A leucine near the end of a helix, with an aspartate beside it, lay at the heart of the site studied here on ClpS, a Clp protease adaptor from an unclassified member of the Flavobacteriaceae. A minibinder of 79 residues and four helices was placed against this surface. All structures and binding outcomes described below were predicted by computation, and none was measured.

Target sequence: MVIRSLYKKIDFSTNPKVNPEDERQPIVKTERKHELILFNDEVNTFDYVTKTLMAVCDHTFIQAQQCTYIVHFSGKCVVKTGSISDLESRCIRLLDAGLTAEIV

Starting binder sequence: DALLEFAKEAAKRFKEISDKDAREAAFLEVLIKFAKKSGIDEEKVKKFWNERQKIRKENKGDFEEALEKIDELADKILQ

Predicted complex (target, then binder):
Amino acid sequence: MVIRSLYKKIDFSTNPKVNPEDERQPIVKTERKHELILFNDEVNTFDYVTKTLMAVCDHTFIQAQQCTYIVHFSGKCVVKTGSISDLESRCIRLLDAGLTAEIV
Amino acid sequence: DALLEFAKEAAKRFKEISDKDAREAAFLEVLIKFAKKSGIDEEKVKKFWNERQKIRKENKGDFEEALEKIDELADKILQ
Repeated sequence: MVIRSLYKKIDFSTNPKVNPEDERQPIVKTERKHELILFNDEVNTFDYVTKTLMAVCDHTFIQAQQCTYIVHFSGKCVVKTGSISDLESRCIRLLDAGLTAEIV
Repeated sequence: DALLEFAKEAAKRFKEISDKDAREAAFLEVLIKFAKKSGIDEEKVKKFWNERQKIRKENKGDFEEALEKIDELADKILQ
């Protein structure tokens, strides 16, 4: 994850003291699965979107093509589900690639 | 969660922008805003961004390799 290290520093109020983080939240926040949603736009080509999904969301080529198609014709597609912490890095990578994505 | 708020603000900006270069500029603006809140020097963020742009140009056909190189860059510059 290219921006993972940068966003880890942003996430920690004091830069994790160069030490590995030994804890996150004491409160469990993973009781519900979240969805990473990719939204349609007129900025990016089908090929670019497809390749980006393969790299960021671990899609197979076929899966990424299907999601790209759904986004184009239906306006949005759920491209990954998981915990908020897992999806945050993937969402930021999609945004860094110029794609409009959100976590719900 | 600062990362979630960052993602929400960037996505909000993107919905109003239809130019790819403008989206990258907006992403950088949001990145600088949240980095400053976290105590990260704006100069380091801009240095990171300039090197990121070089890596992406040099690896335009290899998304995964570019992502790995930029991740390593972030680790080195933003420490």

That leucine, target Leu95, met binder Ala10 and Phe14 from helix 1 and Phe27 from helix 2. Its neighbour Asp96 met two arginines from binder helix 3, while helix 4 reached target Tyr48, Lys51 and Ala55. Each trial altered the running best, initially the starting design, and mutations were carried forward only when they improved on it.

## Trial 1: L3M

With the running best as the baseline, L3M left predicted affinity about level. In binder helix 1, Leu3 had rested against target Tyr7, Asp11, Glu88 and Ile92. Methionine kept only Glu88 and Ile92, but the pose shifted, bringing binder Phe6 onto target Leu6 and binder Phe48 onto target Tyr7. These nonpolar gains may have offset the losses.

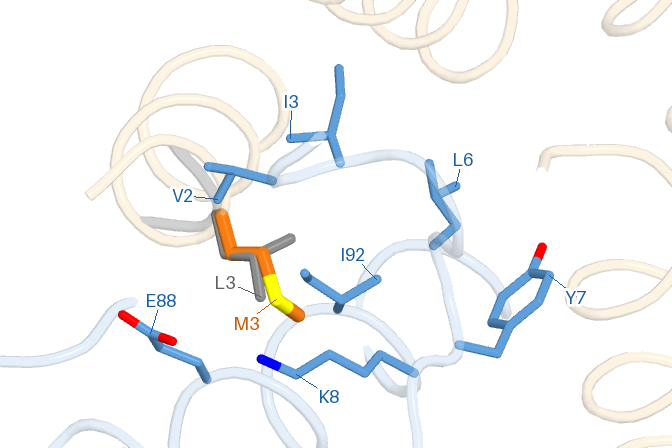
L3M, with the old side chain in gray, the new in orange, and target residues including Tyr7, Glu88 and Ile92 in blue. Dashes in these pictures mark polar contacts in a single prediction; the text counts only contacts that most of the models share.

## Trial 2: F6Y and F34H

The predicted outcome of F6Y with F34H for engagement of the target was a large loss. Binder Phe6 in helix 1 had lain against target Tyr7 and Ile92, while Phe34 in helix 2 grazed target Ile10. Both replacements made a nonpolar ring more polar, but the variant could not be placed reliably, so the cause remained open.

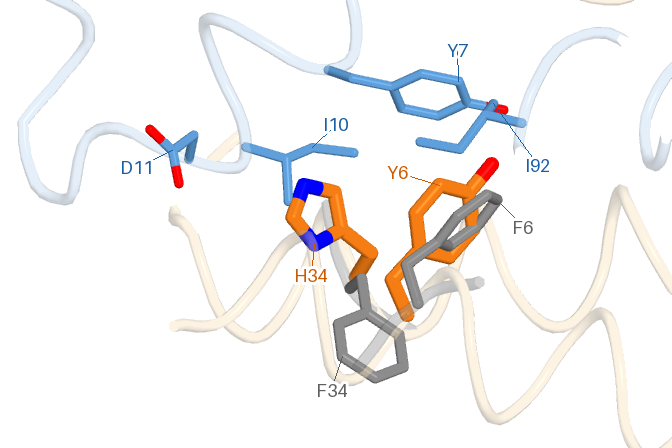
F6Y and F34H laid onto the earlier pose, with target Tyr7, Ile10, Asp11 and Ile92.

## Trial 3: L78E

Introduced into this binder, L78E was a neutral change for modelled binding. Leu78, in the binder's C-terminal tail, had made a backbone hydrogen bond to target Lys9. Glutamate bonded to target Ser5 instead, apparently an even exchange.

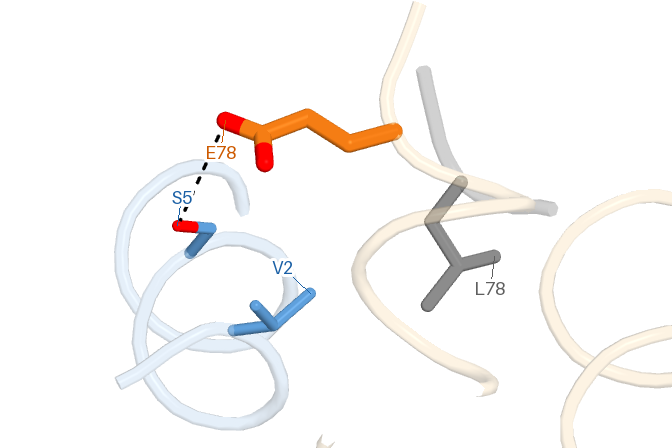
L78E near target Val2 and Ser5, with the old binder laid onto the new pose.

## Trial 4: K15H and F27T

Computationally, the binder carrying K15H and F27T bound far less favorably than the running best. In helix 1, histidine replaced the salt bridge from Lys15 to target Glu102 with a hydrogen bond and reached target Phe39. In helix 2, Phe27 had covered target Ile3, Leu95 and Asp96, whereas the small threonine held no lasting contact. Binder Phe63 also left target Tyr48. Removing the ring from Leu95 was a plausible cause, though inseparable from the lost charge pair.

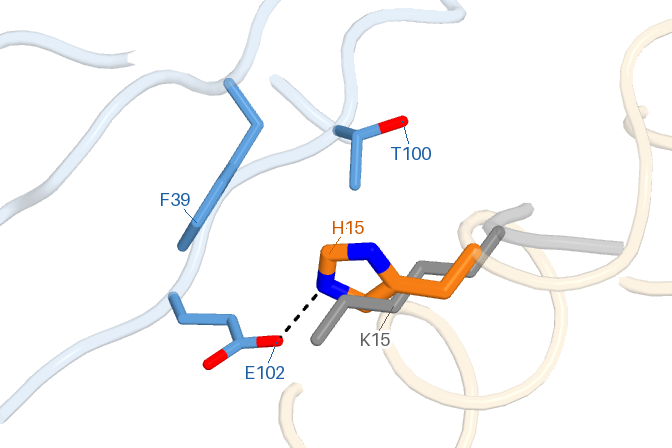
K15H with target Phe39, Thr100 and Glu102.

## Trial 5: D1N and A10Y

Against the running best, D1N with A10Y sharply lowered predicted affinity. Binder Asp1 had sat near the like charges of target Asp11 and Glu88, and binder Ala10 directly against target Leu95. No dependable arrangement emerged for the variant. Tyrosine may have been too large for a space that suited a methyl group, although neither mutation was tested alone.

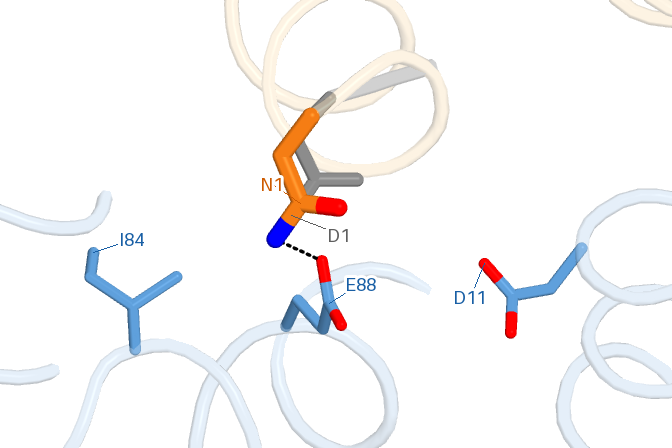
D1N with target Asp11, Ile84 and Glu88.

## Trial 6: L4I and K20L

For computed engagement of the target, the outcome of L4I with K20L was a loss. In helix 1, isoleucine kept the contacts of Leu4 with target Ile84 and Ile103 and added Glu88. In helix 2, leucine met target Val43 as Lys20 had. The pose moved, however, and binder Leu3 lost target Tyr7 and Asp11. Contacts at the mutated positions did not explain the decline.

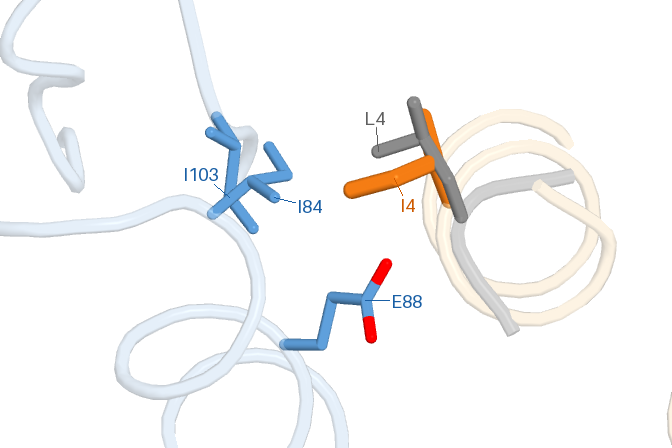
L4I with target Ile84, Glu88 and Ile103.

## Trial 7: A7S

In this binder, A7S was a setback for predicted binding. Ala7, in helix 1, had lightly touched target Cys91, Ile92 and Leu95. Serine made similarly faint contact with target Cys91, Leu95, Ala101 and Ile103. Its hydroxyl probably gave up water in these nonpolar surroundings without gaining a hydrogen bond to the target in return.

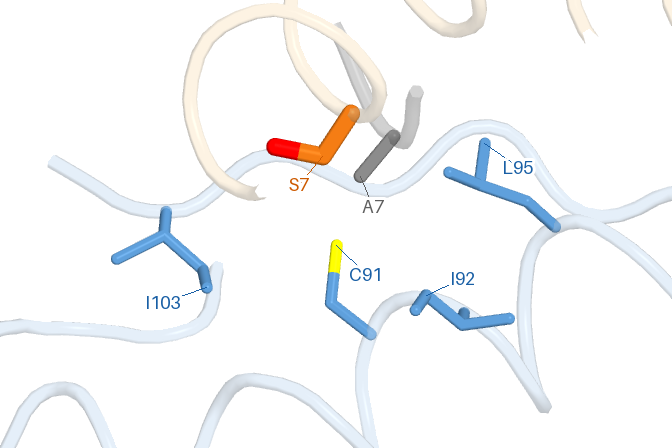
A7S with target Cys91, Ile92, Leu95 and Ile103.

## Trial 8: A11K and W49K

The binder carrying A11K and W49K was computed to bind much less favorably than the running best. Ala11 in helix 1 had sat against target Glu102, and Trp49 in helix 3 had skimmed target Asp96. Lysines near these acids might seem complementary, yet the model found no convincing complex. Crowding at position 11 or loss of the tryptophan's support for the binder's fold could have been responsible.

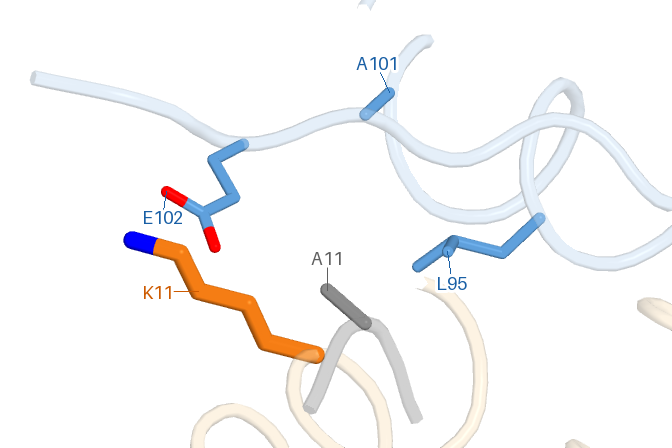
A11K laid onto the earlier pose, with target Leu95, Ala101 and Glu102.

## Trial 9: R52K

Relative to the running best, R52K kept expected affinity near baseline. Arg52 in helix 3 had formed a salt bridge with target Asp96 and a hydrogen bond to its backbone. Lysine lost the hydrogen bond but lay against Asp96 and kept the bridge, suggesting that a long, positive side chain sufficed.

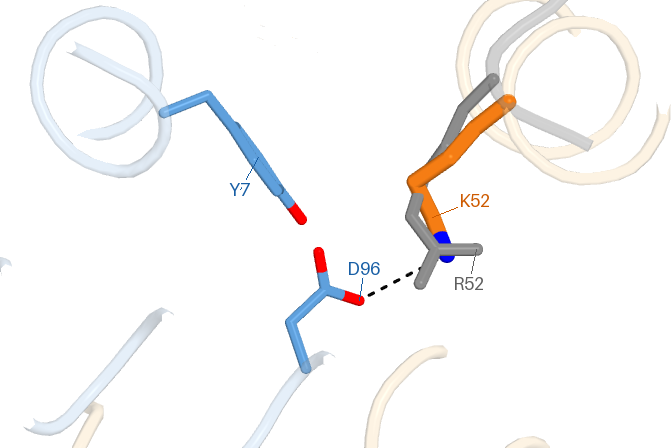
R52K with target Tyr7 and Asp96.

## Trial 10: A7D and L31Y

The outcome of A7D with L31Y was a large loss of predicted engagement. Binder Ala7 had bordered the nonpolar patch around target Leu95, and Leu31 in helix 2 had brushed target Leu6, Tyr7 and Ile10. The variant's placement was too uncertain to read. A penalty for burying aspartate would fit the earlier serine result, but the larger tyrosine may also have contributed.

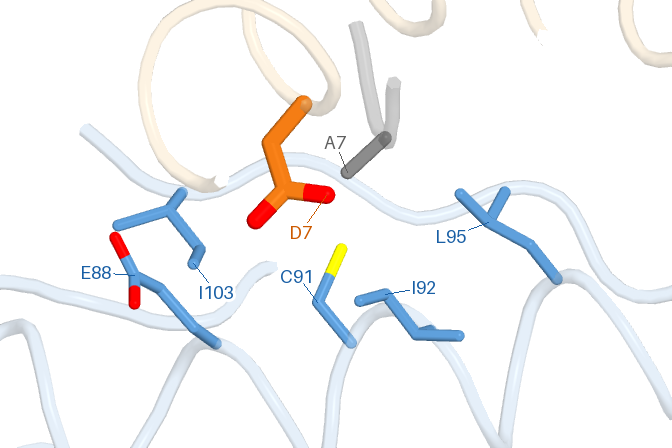
A7D with target Glu88, Cys91, Ile92, Leu95 and Ile103.

## Trial 11: D1S

Introduced alone, D1S was neutral for modelled binding. Serine at the binder's N-terminus removed a negative charge near target Asp11 and Glu88 and hydrogen-bonded to Glu88. Elsewhere, binder Arg56 lost its bond to the backbone of target Asp96. Relieving repulsion at a presumably mobile chain end seemed to be worth little.

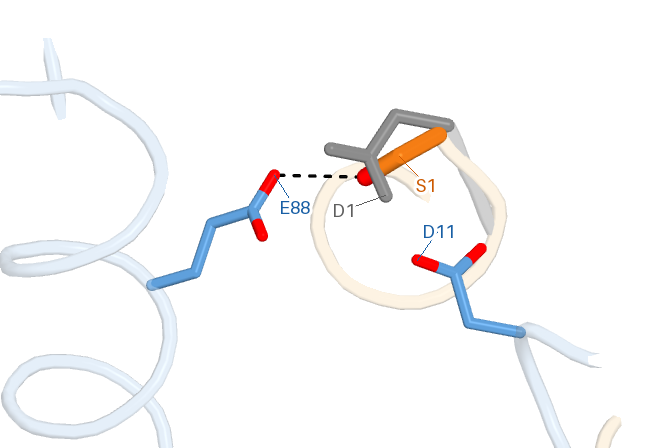
D1S with target Asp11 and Glu88.

## Trial 12: D1I and A35D

Computationally, the binder with D1I and A35D bound unfavorably compared with the running best. Binder Ile1 scarcely reached target Glu88. In helix 2, where Ala35 had held no stable contact, aspartate hydrogen-bonded to the backbone of target Val2 and Ile3. The pose shifted, separating binder Leu3 from target Tyr7 and Asp11, and binder Ala11 from target Glu102. These losses may have outweighed the new bonds.

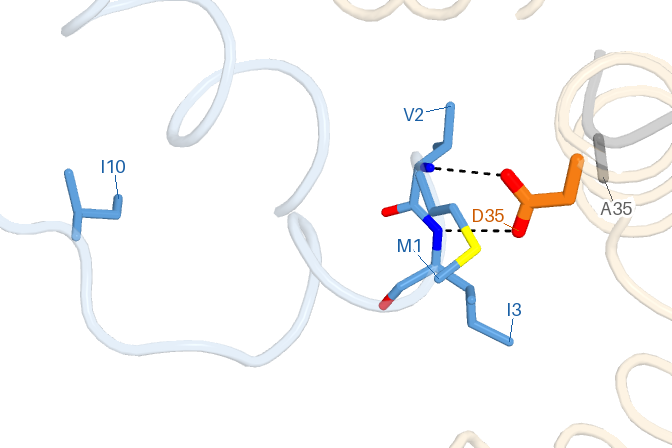
A35D with target Met1, Val2, Ile3 and Ile10.

## Trial 13: L3Y

With the running best as the baseline, L3Y left predicted affinity essentially unchanged. Tyrosine kept target Glu88 and Ile92, exchanged Tyr7 and Asp11 for Val2 and Leu6, and hydrogen-bonded to target Ser5 and the Val2 backbone. As with methionine, the pose shifted, and rearranging contacts with the target's N-terminal segment brought no evident benefit.

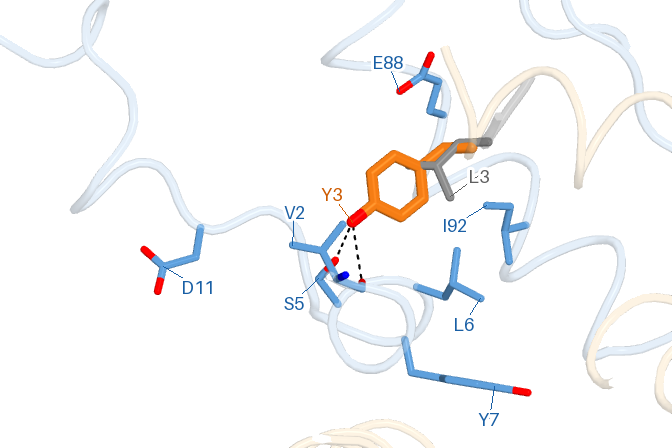
L3Y with target residues including Val2, Ser5, Leu6, Glu88 and Ile92.

## Trial 14: Q53N and L67F

The predicted outcome of Q53N with L67F for target engagement was an improvement. Position 53 in helix 3 made no persistent target contact before or after. In helix 4, Leu67 had only grazed target Met1 and Ala55, whereas phenylalanine settled against Ala55, Val56 and Arg93. Binder Asp71 also gained a salt bridge to target Arg93. The larger ring filling spare room was the likelier explanation, though it was not tested separately. Both mutations entered the running best.

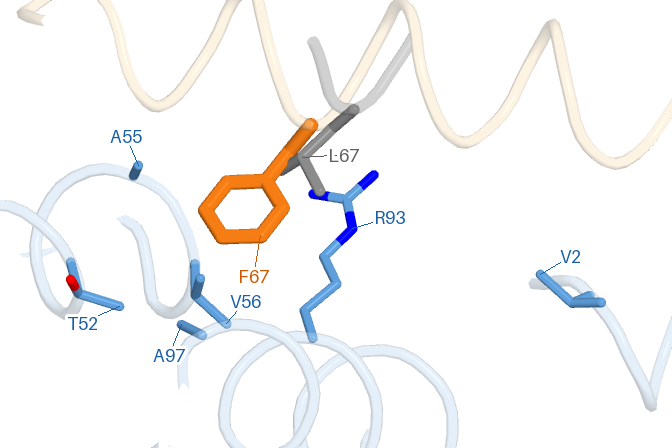
L67F with target residues including Ala55, Val56 and Arg93.

## Trial 15: I17L and I40L

Introduced into the updated binder, I17L with I40L was a severe setback for predicted binding. Both positions lay in binder loops, where Ile17 just reached target Val43 and Ile40 had no consistent contact in this design. The variant yielded no trustworthy pose, and the old contacts did not explain why. The loops may have depended on isoleucine's branching for their shape.

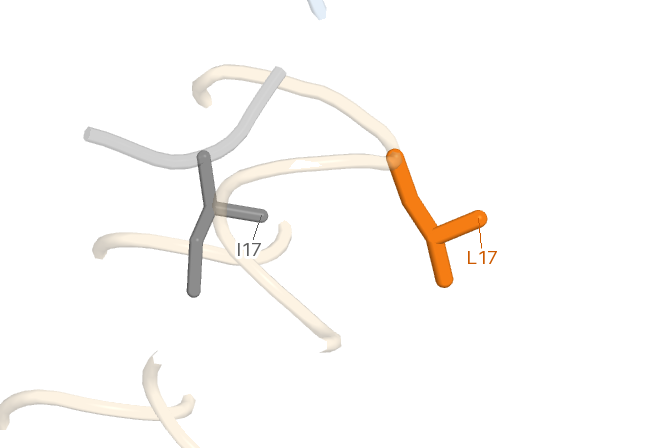
I17L laid onto the earlier pose, with no target residue near enough to be drawn.

## Trial 16: L3R

In the computation, the binder carrying L3R bound more favorably than the running best. Arginine preserved the contacts of Leu3 with target Glu88 and Ile92, added target Leu6, and formed a salt bridge with Glu88. Its hydrocarbon stem apparently did the work of leucine, while its tip supplied a charge that methionine and tyrosine, tried in the starting design, had lacked. L3R was carried forward.

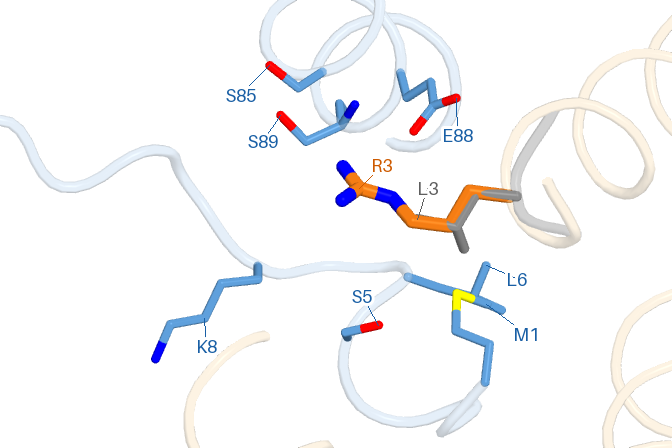
L3R with target residues including Leu6, Ser85, Glu88 and Ser89.

## Trial 17: F14Q and I70F

Compared with the running best, F14Q with I70F greatly lowered predicted affinity. Binder Phe14 had spanned target Leu95, Gly98, Leu99 and Thr100, but glutamine retained only Leu95, adding a hydrogen bond to its backbone. In helix 4, Ile70 had leaned on target Tyr7, whereas phenylalanine merely skimmed target Asp96. The pose shifted, and binder Arg56 lost its salt bridge to that aspartate. Both positions surrendered packing, so either could have driven the loss.

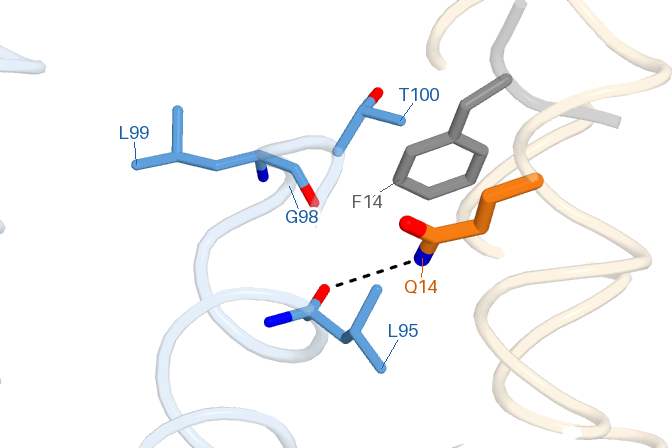
F14Q with target Leu95, Gly98, Leu99 and Thr100.

## Trial 18: S38E and E64K

The outcome of S38E with E64K for modelled engagement was no appreciable change. In helix 2, Ser38 had bonded to the backbone of target Met1; glutamate lay along Met1, Val2 and Ile3 and bonded to the backbone of the latter two. Position 64 in helix 4 touched the target only lightly with either charge. The added contacts with a possibly flexible terminus brought no net gain, and the pair was not kept.

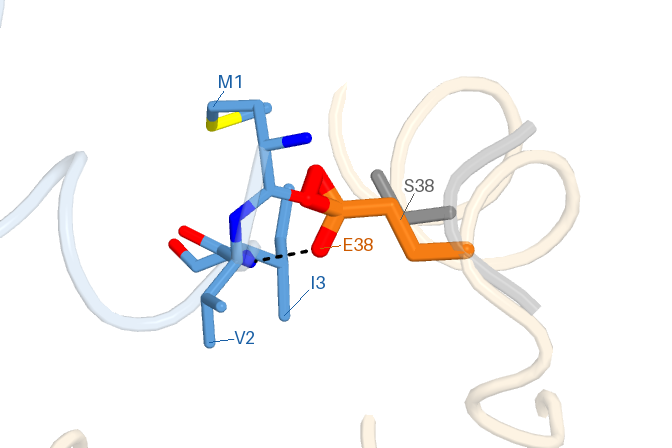
S38E with target Met1, Val2 and Ile3.

## What the predictions favored

The overall best design carried L3R, Q53N and L67F. It was predicted to bind far better than the starting design, and its interface was modelled with confidence.

Final binder sequence: DARLEFAKEAAKRFKEISDKDAREAAFLEVLIKFAKKSGIDEEKVKKFWNERNKIRKENKGDFEEAFEKIDELADKILQ

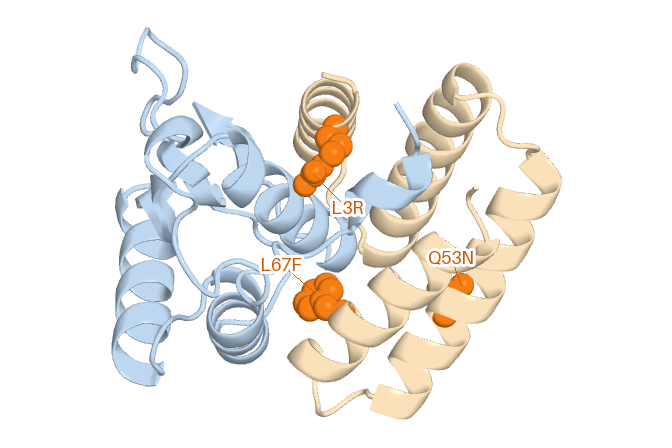
The final complex, with the target in pale blue, the binder in pale orange, and the side chains of L3R, Q53N and L67F as orange spheres.

The predictions favored a nonpolar centre over target Leu95, with small alanines at binder positions 7 and 10 and phenylalanines at 14 and 27. They also favored a design with phenylalanine at binder position 67, against target Val56 and Arg93. Of these positions only 7 was changed alone, so the other preferences were inferred from paired mutations.

Around that centre, the favored design matched target acids with positive side chains: binder Arg3 with Glu88, Lys15 with Glu102, Arg23 with Asp41, and Arg52 and Arg56 with Asp96. Arginine at position 3 gave the clearest evidence, and lysine served about as well as arginine at 52.

The predictions disfavored polarity at binder position 7, along with variants that enlarged Ala10 or Ala11, made interface phenylalanines more polar, or replaced both loop isoleucines at 17 and 40. Extra hydrogen bonds to the target's N-terminal segment offered no predicted advantage. Predicted gains came with added packing or a complementary charge at the edge of the site, while the nonpolar centre stayed intact.